Mutating a minibinder against a Rubinisphaera STAS domain

The target was a STAS domain-containing protein from Rubinisphaera, possibly represented here by a single domain. Its binding site was a mostly helical surface with both hydrophobic and polar side chains.

Target sequence: MSEYTKNFQPFYFSLEPNGKIAVVRFKHPRLSEEDNIEQLGFELMHIVDQLGYNQIILSMKGVEWVTSSILGKLIHLHRHLQRINGELALCELAPGVVDVMETSRLHTYFCILPGVEESIAQFETEK

Starting binder, 63 residues: NSEVEILVELFKSLDKEDLIDVLEDLADNSGPEYIIIFAEALERMGDEEVVEVFKEILKRRLQ

The two are predicted to dock like this:
């Protein structure tokens, strides 16, 4: 267990290290504009910038609603990871979240997989 | 109205560099019918600079 993860207590999610992979599990069923979206963005970027992960899995299990502003933060994380040759996967999306992804054409922009195990397997298949 | 409105809200939520990246990906991975929808969303944002950037993206894809 690293000292970095010991000092990081994000509000919006729990962080579950899995070797070189950071598994993120959101704590709240609604990620909406009524939340502190900038804090969510900072918490996600902390995983990369301070904790040094370049392989991140976002488990959306239990998340029933996301807004465009939240999707914007995920896009920003994705771009940041791309710049350092890292990877991002989203998984366990509820039907309502899938609908938003498809409507905004982000279902092809993001790597979307059924679950955490499938996402780990995808990351272990080096290109 | 719903697809365009969702895209306007998404595009407004992005800083310019993120927006350009998304537009490049969408241009690469979308058919002509969606390109028209993206253009309409960008026009509704009213940001002439972003509209010009999107035109440049499409121009490069055609060459």
């Amino acid at each position: 267990m690293s000292e970095y993860t010991k000092n990081f207590q994000p509000f919006y999610f729990s962080l579950e290290p899995n070797g070189k992979i950071a598994v993120v599990r959101f704590k709240h069923p609604r990620l909406s504009e009524e939340d502190n979206i900038e804090q969510l963005g900072f918490e996600l970027m902390h995983i990369v910038d301070q904790l040094g992960y370049n392989q991140i899995i976002l488990s959306m299990k239990g998340v029933e609603w996301v807004t465009s502003s939240i999707l914007g933060k995920l896009i920003h994380l994705h771009r940041h990871l791309q710049r350092i040759n890292g990877e991002l996967a989203l998984c366990e999306l509820a039907p309502g979240v899938v609908d938003v992804m498809e409507t905004s054409r982000l279902h092809t922009y993001f790597c979307i997989l059924p679950g955490v195990e499938e996402s780990i397997a995808q990351f272990e298949t080096e290109k | 109205n719903s697809e365009v409105e969702i895209l306007v809200e998404l595009f407004k939520s992005l800083d310019k560099e993120d927006l350009i990246d998304v537009l490049e990906d969408l241009a690469d991975n979308s058919g002509p019918e969606y390109i028209i929808i993206f253009a309409e969303a960008l026009e509704r944002m009213g940001d002439e600079e972003v509209v010009e950037v999107f035109k440049e993206i499409l121009k490069r894809r055609l060459q």

One part of the site ran from target Ser68 through Ile75 and Arg79 to Gln82. The other spanned target Thr103 to Tyr109 and included a loop residue, Arg105. All structures and binding effects described here were computed, not measured. Each mutant of the binder was built on and compared with the baseline, meaning the best design so far.

1. Ser30, a loop residue with no lasting contact with the target, was mutated to Asn. The prediction was that the binder would bind better with this mutation, and it became part of the baseline. Asn30 lay against target Arg105 and hydrogen-bonded to it, suggesting that the longer amide side chain bridged a gap that serine could not.

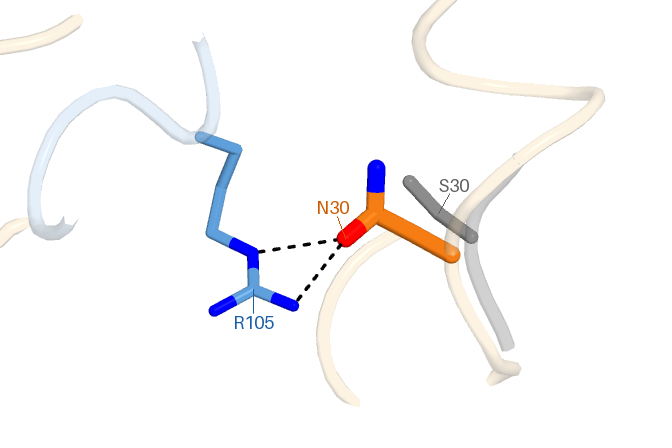
Ser30 to Asn beside target Arg105, with the old side chain in gray, the new one in orange and the target in blue. Only one of the repeated predictions is pictured each time, with dashes for its possible hydrogen bonds; only those that persist from model to model count as bonds in the text.

2. Glu9 to Tyr was combined with Asp21 to Glu. Glu9 had only grazed target Ser68, while Asp21 had rested on target Arg79 and hydrogen-bonded to target Tyr109. The pair rendered the binder less potent in the model and was dropped. Tyr9 remained marginal, and Glu21 formed a salt bridge with Arg79 but lost the bond to Tyr109. That loss may have been the cost, although the mutations were not tested separately.

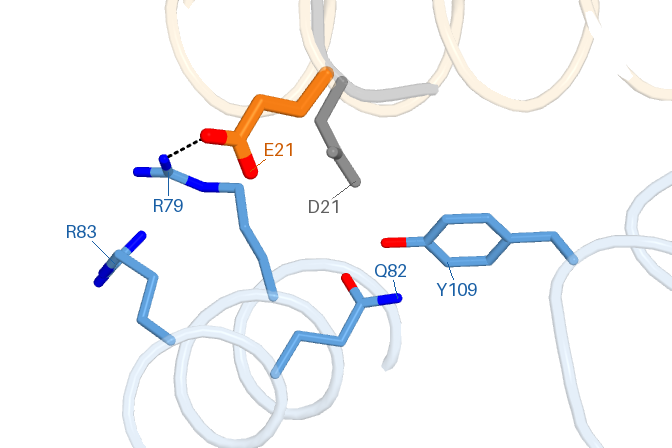
Asp21 to Glu, with target Arg79, Gln82, Arg83 and Tyr109.

3. Tyr34, which leaned on target Arg105 from the third helix, was mutated to Trp. With this change, the binder was predicted to hold the target about as firmly, so Tyr34 stayed. Trp34 met the same arginine, and the larger ring apparently added little.

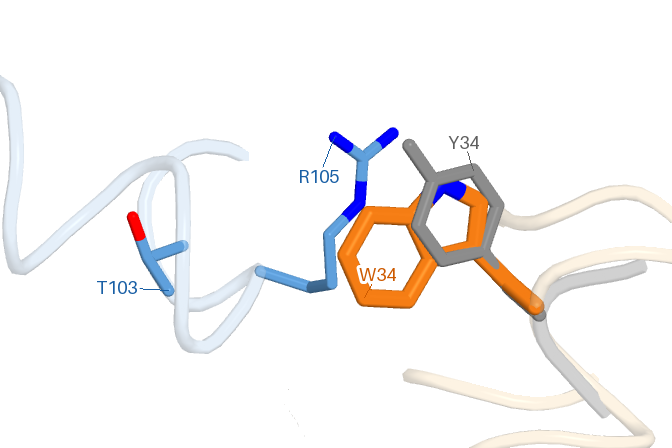
Tyr34 to Trp, with target Thr103 and Arg105.

4. Asp25, which sat against target Tyr109 in the binder's second helix, was mutated to Ser. Set against the baseline, the mutant was computed to bind tighter, and it was carried forward. Ser25 kept the contact, while new hydrogen bonds joined binder Asn30 to target Thr108 and binder Tyr34 to target Arg105. A smaller, uncharged side chain may have let these neighbors settle into better positions.

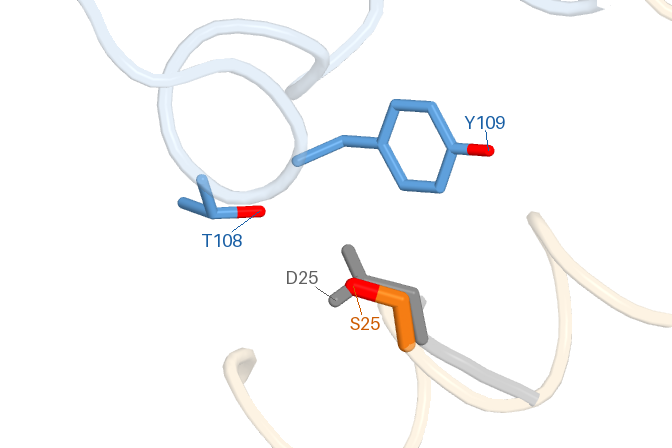
Asp25 to Ser, with target Thr108 and Tyr109.

5. Ser13, a first-helix residue hydrogen-bonded to the backbone of target Ser68, was mutated to Glu. The binder was expected to bind about equally well after this change, and the baseline stood. Glu13 touched target Ser68 and Ser69 and hydrogen-bonded to the latter, while binder Leu10 reached target Ile75. Exchanging one hydrogen bond for another was probably an even trade.

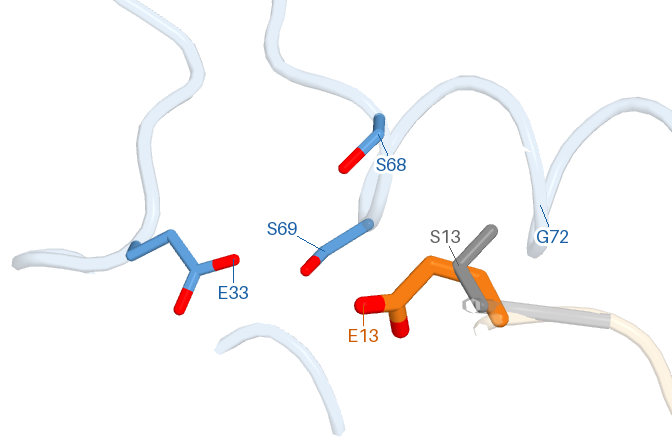
Ser13 to Glu, with target Glu33, Ser68, Ser69 and Gly72.

6. Glu9, in faint contact with target Ser68, was mutated to Asp. This left predicted potency about the same and was not kept. Asp9 also just brushed Ser68, so shortening the acidic side chain presumably disturbed little.

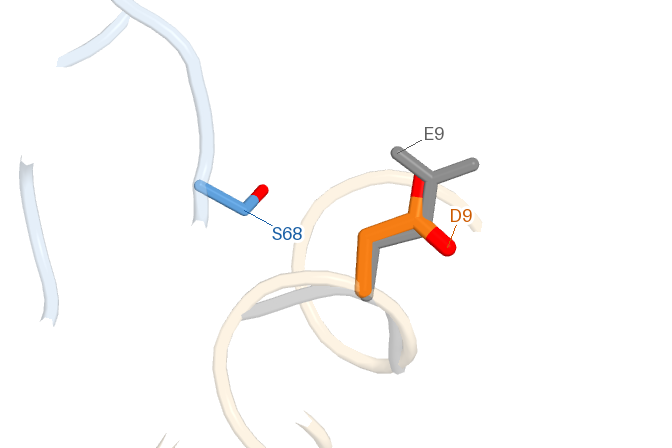
Glu9 to Asp, with target Ser68.

7. Glu3 to Ile was paired with Glu17 to Met. Glu3 had lain against target Thr103, and Glu17 had formed a salt bridge with target Arg79. With both mutations, the modelled binder held on about as firmly, and neither was retained. Ile3 hardly reached Thr103, while Met17 lay along Arg79 without a charge to pair with it. Packing on the arginine may have made up for the salt bridge.

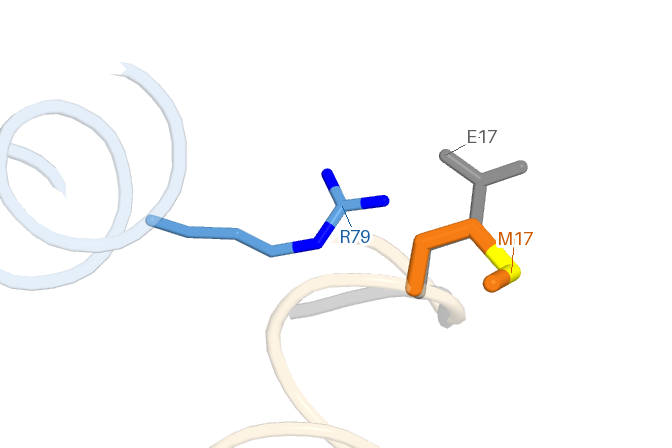
Glu17 to Met, with target Arg79.

8. Val22, which contacted target Ile75 and Tyr109 from the second helix, was mutated to Leu. Compared with the baseline, this mutant was predicted to bind tighter and took its place. Leu22 packed against target Leu106 and Tyr109, while binder Leu10 picked up the contact with Ile75. Leucine's extra reach probably filled this hydrophobic patch more snugly.

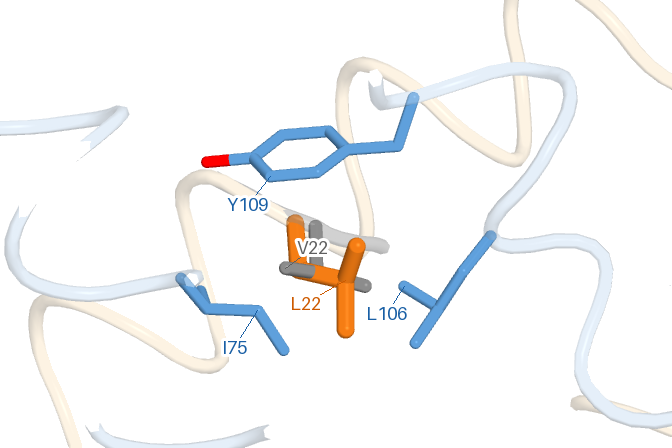
Val22 to Leu, with target Ile75, Leu106 and Tyr109.

9. Leu62, a fourth-helix residue with no persistent target contact, was mutated to Asn. The calculation indicated that the binder would bind about equally well, and the baseline was unchanged. Asn62 also stayed clear of the target, which likely explained why the switch to a polar side chain mattered so little.

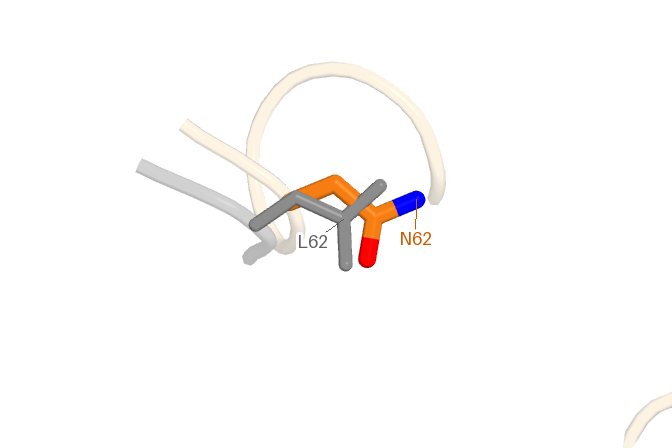
Leu62 to Asn, with no target residue near enough to be drawn.

10. Glu9, at the fringe of the interface by target Ser68, was mutated to Lys. The mutation left the binder about as potent in the model and was set aside. Lys9 only skimmed Ser68. Tolerance of a reversed charge suggested that this position had no important electrostatic partner on the target.

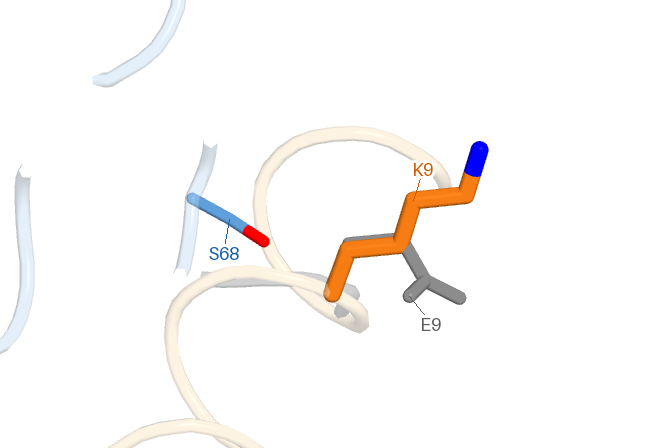
Glu9 to Lys, with target Ser68.

11. Ile6, which rested on target Thr103 from the first helix, was mutated to Ala. With alanine there, the binder was predicted to hold the target about as firmly, and Ile6 remained. Ala6 made only glancing contact with target Thr103 and Ser104, so the packing that isoleucine supplied was apparently dispensable.

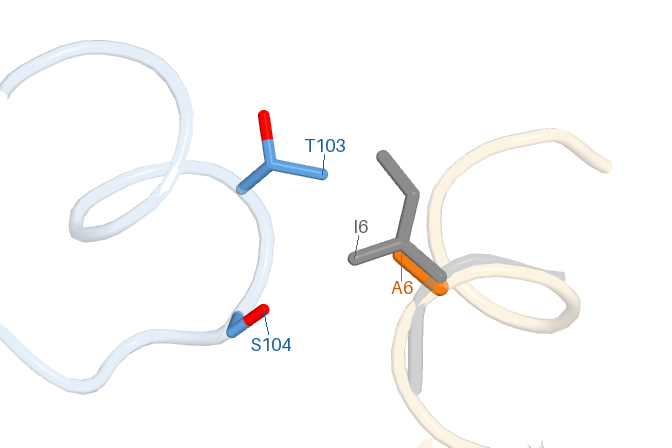
Ile6 to Ala, with target Thr103 and Ser104.

12. Leu7 to Phe was made together with Leu62 to Asn. Leu7 had touched target Ser104, whereas Leu62 lay outside the interface. Mutant and baseline were computed to bind about the same, so the baseline stood. Phe7 reached target Arg105 as well as Ser104, Asn62 found no partner, and binder Asn29 met target Thr108. However, binder Glu3 lost target Thr103, and binder Leu10 lost target Leu71 and Ile75. The gains and losses may have cancelled.

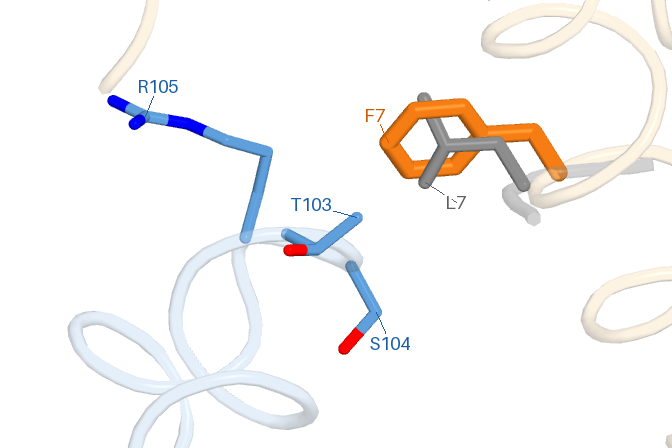
Leu7 to Phe, with target Thr103, Ser104 and Arg105.

13. Glu3 to Ile was combined with Leu14 to Gln. Glu3 had contacted target Thr103, and Leu14, in a loop, had covered target Gly72 and Ile75. With both changes made, the binder was expected to bind worse, and they were discarded. Ile3 scarcely touched Thr103, and Gln14 kept only Ile75. Since Glu3 to Ile had been tolerated in mutant 7, a polar amide against a hydrophobic surface was the likelier cause, though neither mutation was tested alone.

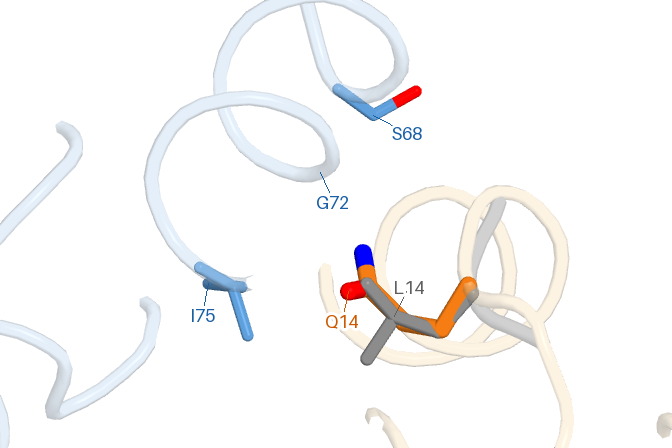
Leu14 to Gln, with target Ser68, Gly72 and Ile75.

14. Leu22, nestled against target Leu106 and Tyr109, was mutated to Phe. This lowered the binder's predicted potency, so leucine stayed. Phe22 kept both partners and added target Ile75, so the contacts alone did not explain the result. The rigid ring may have been too bulky for a space that valine underfilled and leucine fitted.

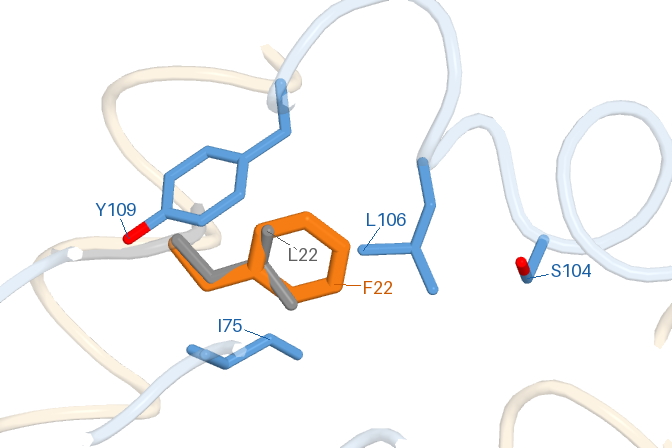
Leu22 to Phe, with target Ile75, Ser104, Leu106 and Tyr109.

15. Phe38, which pressed on target Arg105 from the third helix, was mutated to His. With this mutation, the modelled binder held the target far less firmly, and Phe38 was retained. His38 made no stable target contact, and binder Tyr34 lost its hydrogen bond to Arg105. New hydrogen bonds from binder Asn29 and Tyr34 to the target backbone, at Thr108 and Ser104 respectively, did not compensate. The larger, nonpolar phenyl ring had probably helped seat the arginine among its other partners.

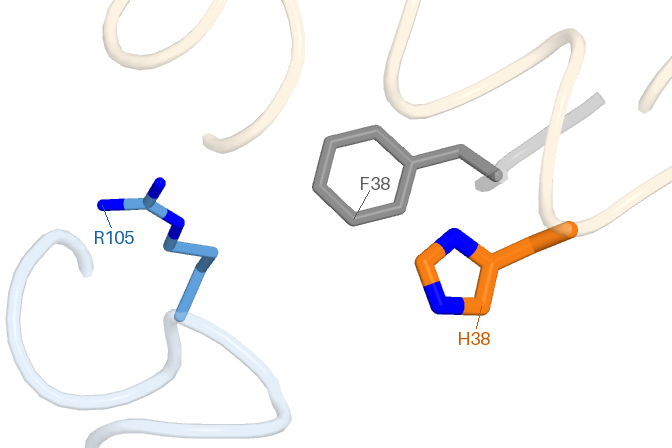
Phe38 to His, with target Arg105.

16. Asn1 to Ser was paired with Leu14 to Val. Asn1 had made no regular target contact, while Leu14 had lain over target Gly72 and Ile75. Relative to the baseline, the mutant was predicted to bind tighter, and both mutations were kept. Ser1 remained free, and Val14 touched only Ile75. Binder Ser13 now packed against target Ser68 and hydrogen-bonded to its side chain instead of its backbone. Binder Asp18 gained packing on target Arg79, while binder Leu10 left Ile75. A compact residue that was still hydrophobic may have let the loop sit better, but the effect of Val14 was not isolated.

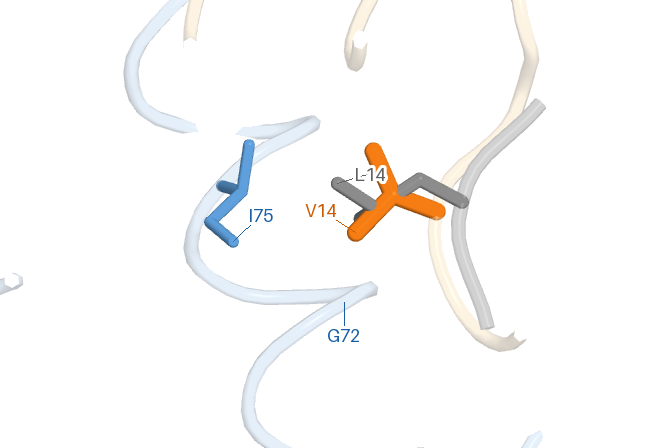
Leu14 to Val, with target Gly72 and Ile75.

17. Glu3, which lay against target Thr103, was mutated to Gln. The prediction was that the binder would bind about equally well, and the mutation was not adopted. Gln3 kept the contact and added a hydrogen bond to the backbone of Thr103. Such a bond may gain little if it merely replaces one to water.

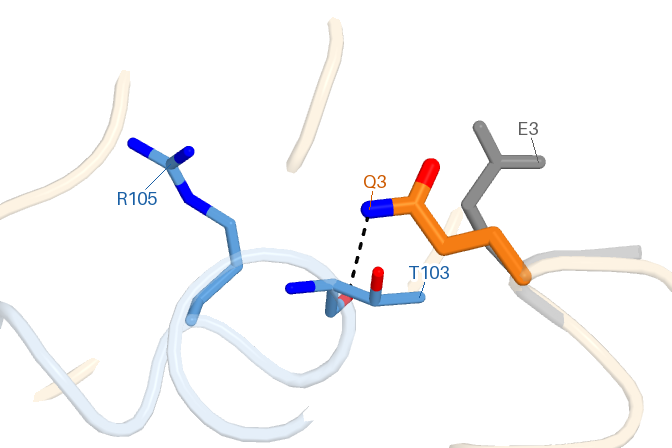
Glu3 to Gln, with target Thr103 and Arg105.

The best design was mutant 16, which carried Asn1 to Ser, Leu14 to Val, Val22 to Leu, Asp25 to Ser and Ser30 to Asn. It was predicted to bind far better than the starting binder, and its interface was modelled with confidence.

Final binder: SSEVEILVELFKSVDKEDLIDLLESLADNNGPEYIIIFAEALERMGDEEVVEVFKEILKRRLQ

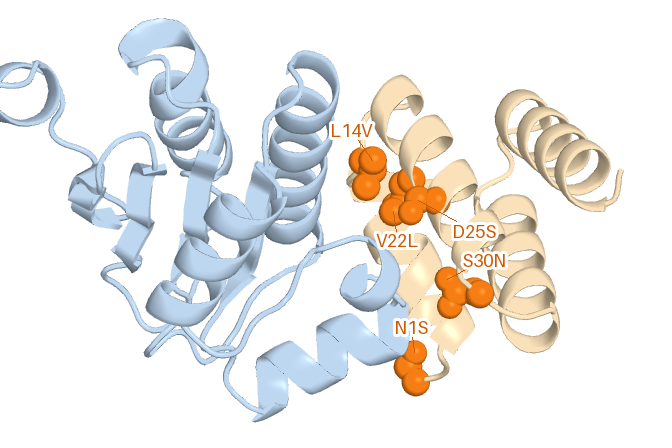
The final complex, with the target in pale blue, the binder in pale orange and the side chains that differ from the start as orange spheres.

Overall, the predictions favored a binder that surrounded target Arg105 with packing and hydrogen-bonding partners. Binder Leu26 and Phe38 supplied nonpolar surface, while Asn30 and Tyr34 supplied both packing and hydrogen bonds. Over target Leu71, Ile75, Leu106 and Tyr109, they favored aliphatic side chains of moderate size, namely binder Leu10, Leu22 and probably Val14, with a small, neutral Ser25 beside the tyrosine.

The favored design also faced target Arg79 with acidic residues at binder positions 17, 18 and 21, although methionine was tolerated at 17 in a double mutant. Binder Ser13, Asp18 and Asp21 hydrogen-bonded to target Ser68, His76 and Tyr109, respectively. Single mutations at binder positions 3, 6, 9 and 62 made little predicted difference. The predictions argued most strongly against histidine at binder position 38, and also against phenylalanine at 22. With less certainty, because the evidence came from double mutants, they disfavored a polar residue at 14 and a longer acid at 21.